# Redesigning a nanobody against HPr

Our target was the phosphocarrier protein HPr from Chlamydiota.

Target sequence: MKIVKKVKVKNKFGLHIRPAAAIAKILQSKKSSVFFTYKNDTVNARSVMGILSLVIKKNSIISVSVEGVDAEITMKEVTEVLNKCFEEE

Starting nanobody, numbered sequentially along the chain: DVQLVESGGGLVQAGGSLRVSCAASGREYVIIVSGWFRQAPGKEREFVAAINIKRGITYYADSVKGRFTISRDSAKNTVYLQMNSLKPEDTAVYYCAALFRRKRVQDSTGEGTEYWGQGTQVTVSS

Here is the predicted structure of the unmutated complex.
């Protein structure tokens, strides 16, 4: 199953180290492949350094691609992180 | 293919300083992001610092902010971590990591490849 969704990043300081680490941790227990695309760059969401390479600011819209047997729950949990406000950045 | 070589680790007294370096080799690749992680005995590997090469943006873990500085020498394809005001809690194996992308711009794949060094030991004595 493959799901592609455009998601607005609501993290207070964008996709910085704290939300990037949270996403990578969630994906440790997931089987689906997850990719973020922003401004013609695509990265593996399991890679903190990959996510940081995108330099995504608050309110940016990114494409999230999830493919695998657990794609629905994976997309839900990743989207929840992107909707959180991380204040400590 | 691609190799990352750390150097500069060692033994230092608390309050002292060390500079570790990460030299990258590979003719067909461009470094996008480079950084440092560390792992103390019995603990999980943790993020220390990173630099987005293209944008010049730096990131630091809270535990090292204000004490460590990551920097880059583009002429030598080398990333440095200057570690000041070292504490015994900083004792760990420090790993260099980098995200590489092929030099040709082929946005259809978009993916980079992540490589890790072998690690360098940093020991801070009290």

However plausible they sound, all the structures and binding effects here were computed, not measured.

## Trial 1

After the binder replacements Y59W, G110N and E111N, the nanobody was predicted to hold on about as tightly as the incumbent, our starting design, which stayed. In CDR3, N110 leaned on target D41, and N111 traded contact with target F35 for a backbone hydrogen bond to target T42. In CDR2, W59 still lay against target L52, but binder N52 lost its hydrogen bond. Gains and losses may have cancelled.

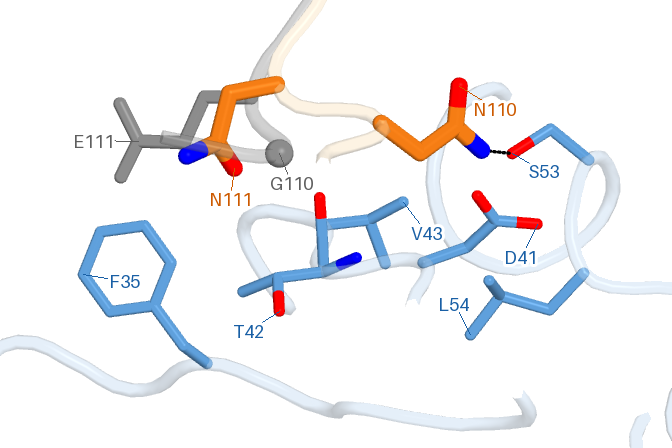
Binder E111N and G110N near target F35, D41, T42 and V43, with old side chains gray, new ones orange and target residues blue. Only one of the repeated predictions is pictured each time, with dashes for its possible hydrogen bonds; the discussion ignores those that don't recur across predictions.

## Trial 2

With A97L, the predicted hold loosened, and the incumbent remained. This CDR3 alanine had rested against target M49, and the variant could not be placed reliably. Leucine is hydrophobic too, so I suspect the problem was room.

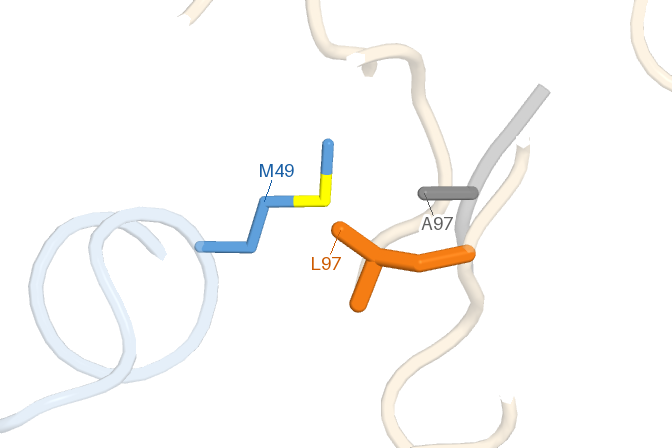
Binder A97L beside target M49.

## Trial 3

The L99N variant was expected to bind about as strongly as the incumbent and was set aside. In CDR3, L99 had grazed target M49, G50 and S53. Asparagine settled against M49, as did binder A50, but binder A97 lost that contact, and binder K65 approached the like-charged target R18. It looked like a reshuffle without net benefit.

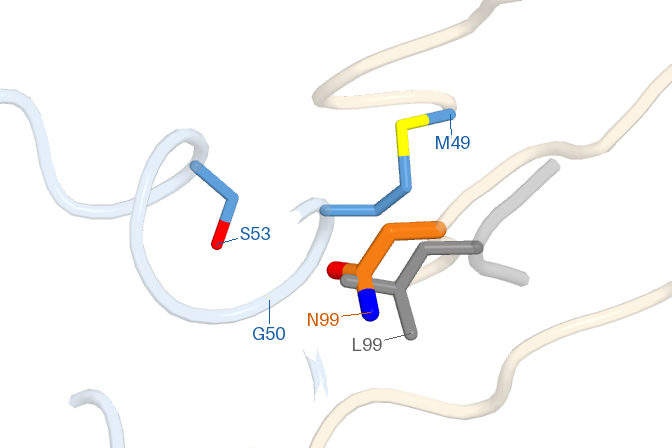
Binder L99N with target M49, G50 and S53.

## Trial 4

What V33W, R101S and G110Q did, basically, was reduce predicted binding, so we kept the incumbent. V33 in CDR1 had nestled against target M49 and S53, while the two CDR3 residues only brushed the region around target T42. No dependable binding arrangement emerged. Tryptophan may have been too bulky, though it was not tested alone.

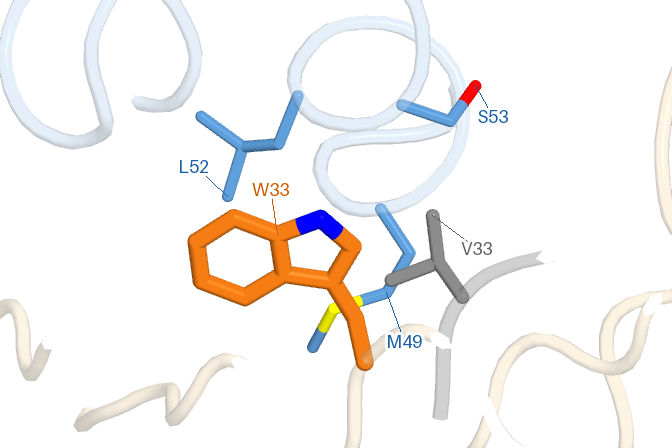
Binder V33W with target M49, L52 and S53.

## Trial 5

With G110M and E111I, the modelled binder held the target more firmly and became the incumbent. Where glycine had skimmed target T42, M110 lay against both T42 and F35. Position 111 moved from target F35 to D41 and V43, adding a backbone hydrogen bond to T42. Hydrophobic side chains plausibly suited this strand surface, but we cannot divide the credit.

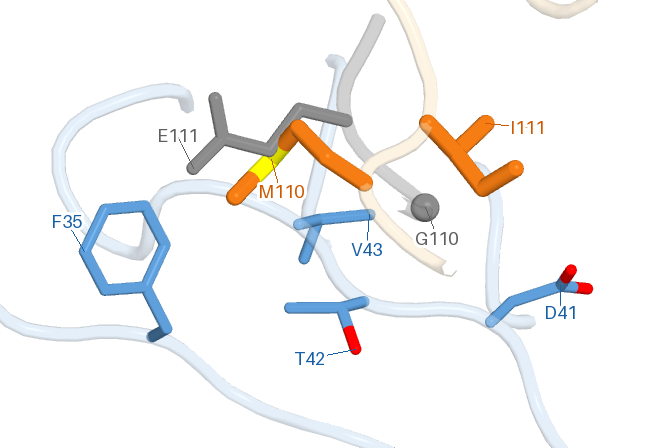
Binder E111I and G110M with target F35, D41, T42 and V43.

## Trial 6

For G35V, N52S and Y59F, the predicted fit was far worse than the incumbent's, and we dropped them. Binder G35 in CDR1 had sat just within reach of target M49, binder N52 had grazed target L52, S53 and V55, and binder Y59 had covered target I17 and L52. The variant found no convincing position. Crowding by valine was one possibility, the loss of tyrosine's hydroxyl another.

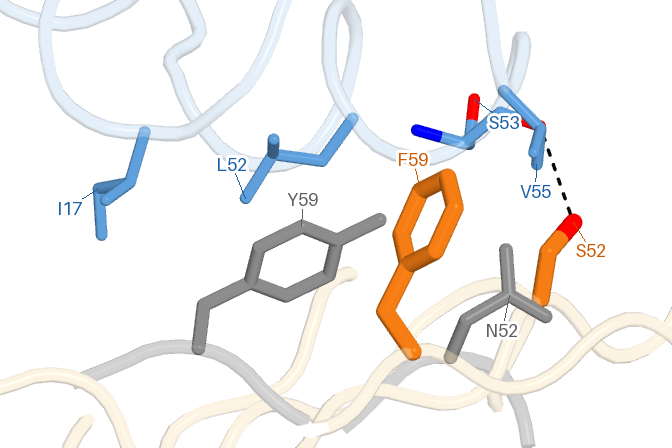
Binder N52S and Y59F with target I17, L52, S53 and V55.

## Trial 7

After S34L, G35L and M110L, the binder was predicted to hold on far more loosely than the incumbent, which stayed. Both CDR1 residues had bordered target M49, and M110 had covered target F35 and T42. The model could not settle on a complex. Notice that we had again given binder G35 a side chain, perhaps where none fitted.

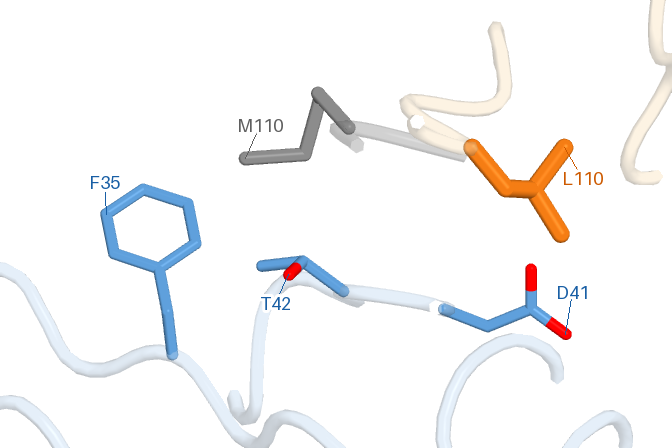
Binder M110L near target F35, D41 and T42, with the variant laid onto the earlier design's pose.

## Trial 8

With V33S, S34R and I111V, the computed hold was essentially unchanged, and so was the incumbent. Binder S33 and R34 only brushed target M49, the smaller V111 lost isoleucine's close contacts and backbone hydrogen bond, and binder I32 left target S53. The thinner contacts do not explain the tie.

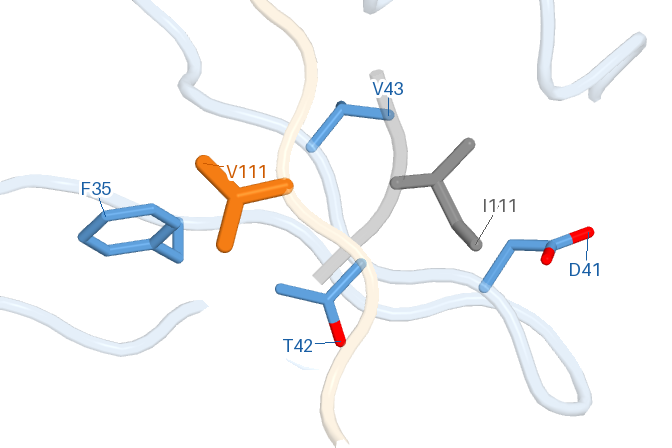
Binder I111V with target F35, D41, T42 and V43.

## Trial 9

The S34D and E114L variant was expected to bind less strongly than the incumbent and was discarded. Binder D34, like serine, hardly reached target M49. In CDR3, L114 kept glutamate's contact with M49 but could not make its hydrogen bond to target S47. That loss may have outweighed a new contact between binder R55 and target V55.

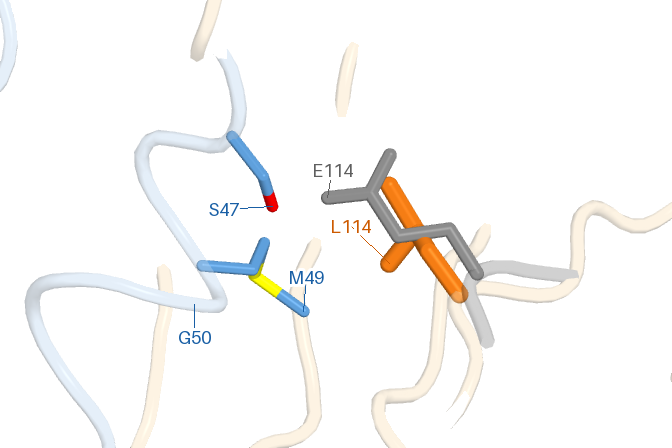
Binder E114L with target S47, M49 and G50.

## Trial 10

What Y59K, A97Y and E114Y did was cut predicted binding sharply, leaving the incumbent in place. No trustworthy complex was found. We had put a charge where tyrosine covered target I17 and L52, enlarged an alanine near target M49, and removed the carboxylate bonded to target S47. Any of these could have hurt.

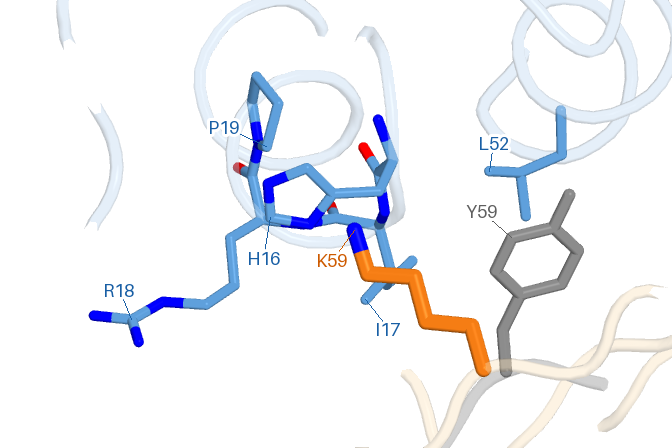
Binder Y59K near target H16, I17, R18, P19 and L52, with the variant laid onto the earlier design's pose.

## Trial 11

With N52L, the modelled binder held the target more firmly, giving us a new incumbent. Like asparagine, this CDR2 leucine only skimmed target L52, S53 and V55. Elsewhere, framework F47 gained contact with target V48, while binder I32 lost target S53. Leucine may have suited these largely nonpolar surroundings, though its own contacts explained little.

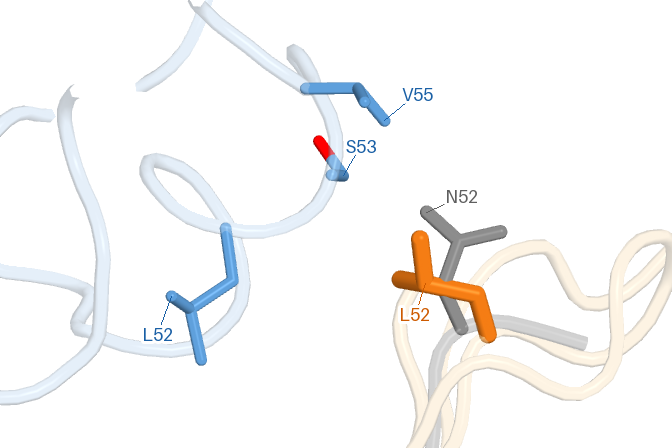
Binder N52L with target L52, S53 and V55.

## Trial 12

For I32F, R104K and E114M, the predicted fit was worse, and the incumbent survived. Binder positions 32 and 104 lost their faint contacts with target S53 and T42, respectively, and binder F47 left target V48. M114 still touched target M49, but the hydrogen bond to target S47 vanished, again a plausible cost.

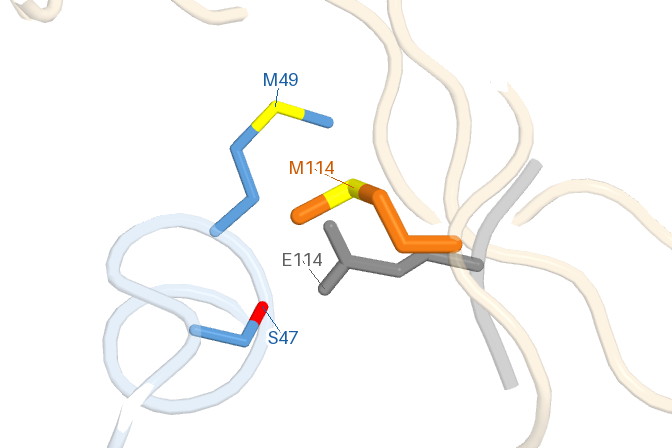
Binder E114M with target S47 and M49.

## Trial 13

After R101K, M110G and E114D, the binder was predicted to hold on more tightly, and it became the incumbent. This came despite losing R101's salt bridge to target D41 and M110's backbone hydrogen bonds to target N40 and T42. The shorter D114 preserved both the bond to target S47 and the contact with M49.

Meanwhile, framework E44 gained a salt bridge to target K25, binder I57 met target V55, and binder Y59 hydrogen-bonded to the backbone of target L52. The nanobody may have reseated itself, though no single replacement could be credited.

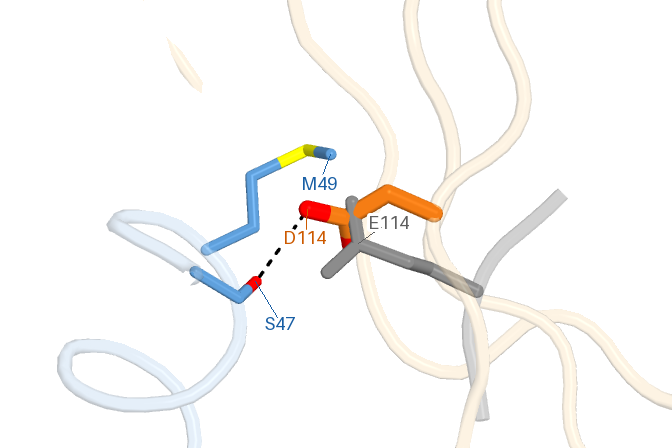
Binder E114D with target S47 and M49.

## Trial 14

With R55V, I57V and I111Y, the predicted hold loosened greatly, so the incumbent stood. Y111 kept isoleucine's contacts with target F35, T42 and V43 and added N44. In CDR2, however, neither new valine stayed in touch with target V55, which arginine had brushed and isoleucine had pressed against. They may have been too short, or the tyrosine too large.

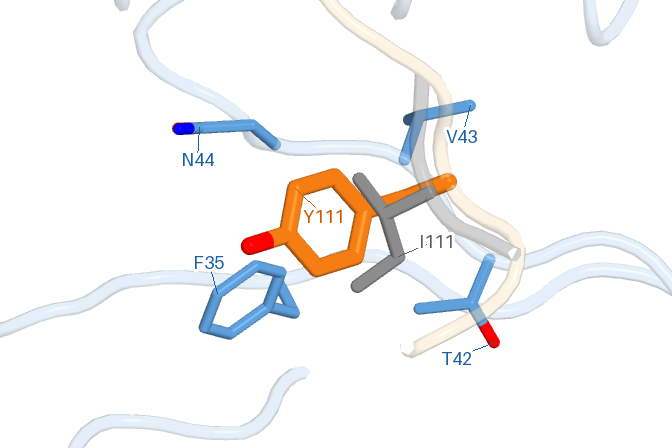
Binder I111Y with target F35, T42, V43 and N44.

## Trial 15

The L52Y variant was expected to bind far less strongly than the incumbent and was rejected. The binder's leucine had by now settled against target S53, whereas tyrosine left the complex unresolved. Its rigid ring probably needed more space than this site offered.

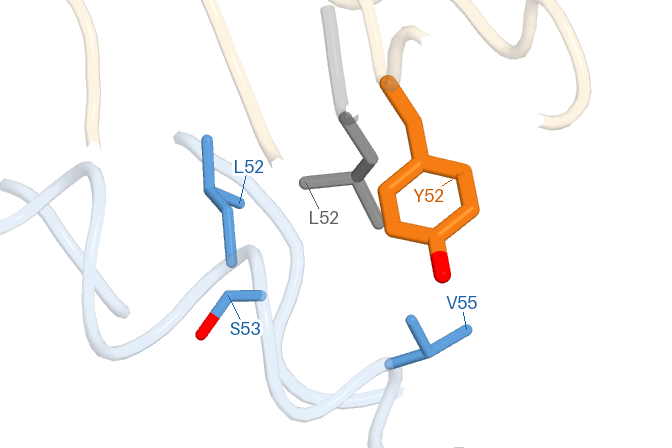
Binder L52Y with target L52, S53 and V55.

## Trial 16

What V30R, F100A and G112P did, basically, was boost predicted binding, and all three were kept. Binder positions 30, in CDR1, and 100, in CDR3, made no lasting target contact before or after. P112 newly grazed target T42 and V43, and binder L99 closed onto target M49 and G50. Proline may have stiffened CDR3 helpfully, but its effect was not isolated.

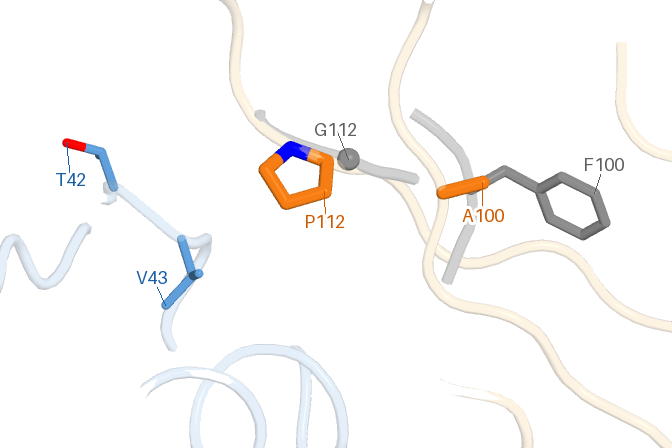
Binder G112P and F100A with target T42 and V43.

## What this target wants

That last incumbent was our best design, predicted to bind far better than the start. It carried V30R, N52L, F100A, R101K, E111I, G112P and E114D, with position 110 back to glycine.

Final sequence: DVQLVESGGGLVQAGGSLRVSCAASGREYRIIVSGWFRQAPGKEREFVAAILIKRGITYYADSVKGRFTISRDSAKNTVYLQMNSLKPEDTAVYYCAALAKRKRVQDSTGIPTDYWGQGTQVTVSS

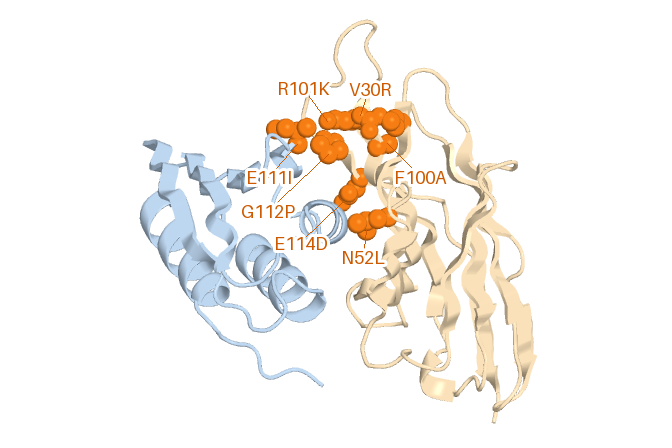
The final complex, with the target pale blue, the binder pale orange and side chains differing from the start as orange spheres.

The predictions favored a snug, mostly hydrophobic cradle for target M49, built from binder V33, F37, A97 and L99. Binder aromatics F47 and Y59 covered target I17 and L52. In CDR2, leucine was preferred at 52, against target S53, while R55 and I57 had the reach for target V55. In CDR3, the medium-sized hydrophobe I111 covered target F35, T42 and V43.

They also favored two acidic binder residues: one at 114 to hydrogen-bond with target S47, and E44 opposite target K25.

What should you avoid? The clearest predicted penalties came from leucine at binder position 97 and tyrosine at 52, each tested alone. Enlarging binder G35 or V33, shortening 55 and 57, or removing the acid at 114 also looked unfavorable, though only in combination with other replacements.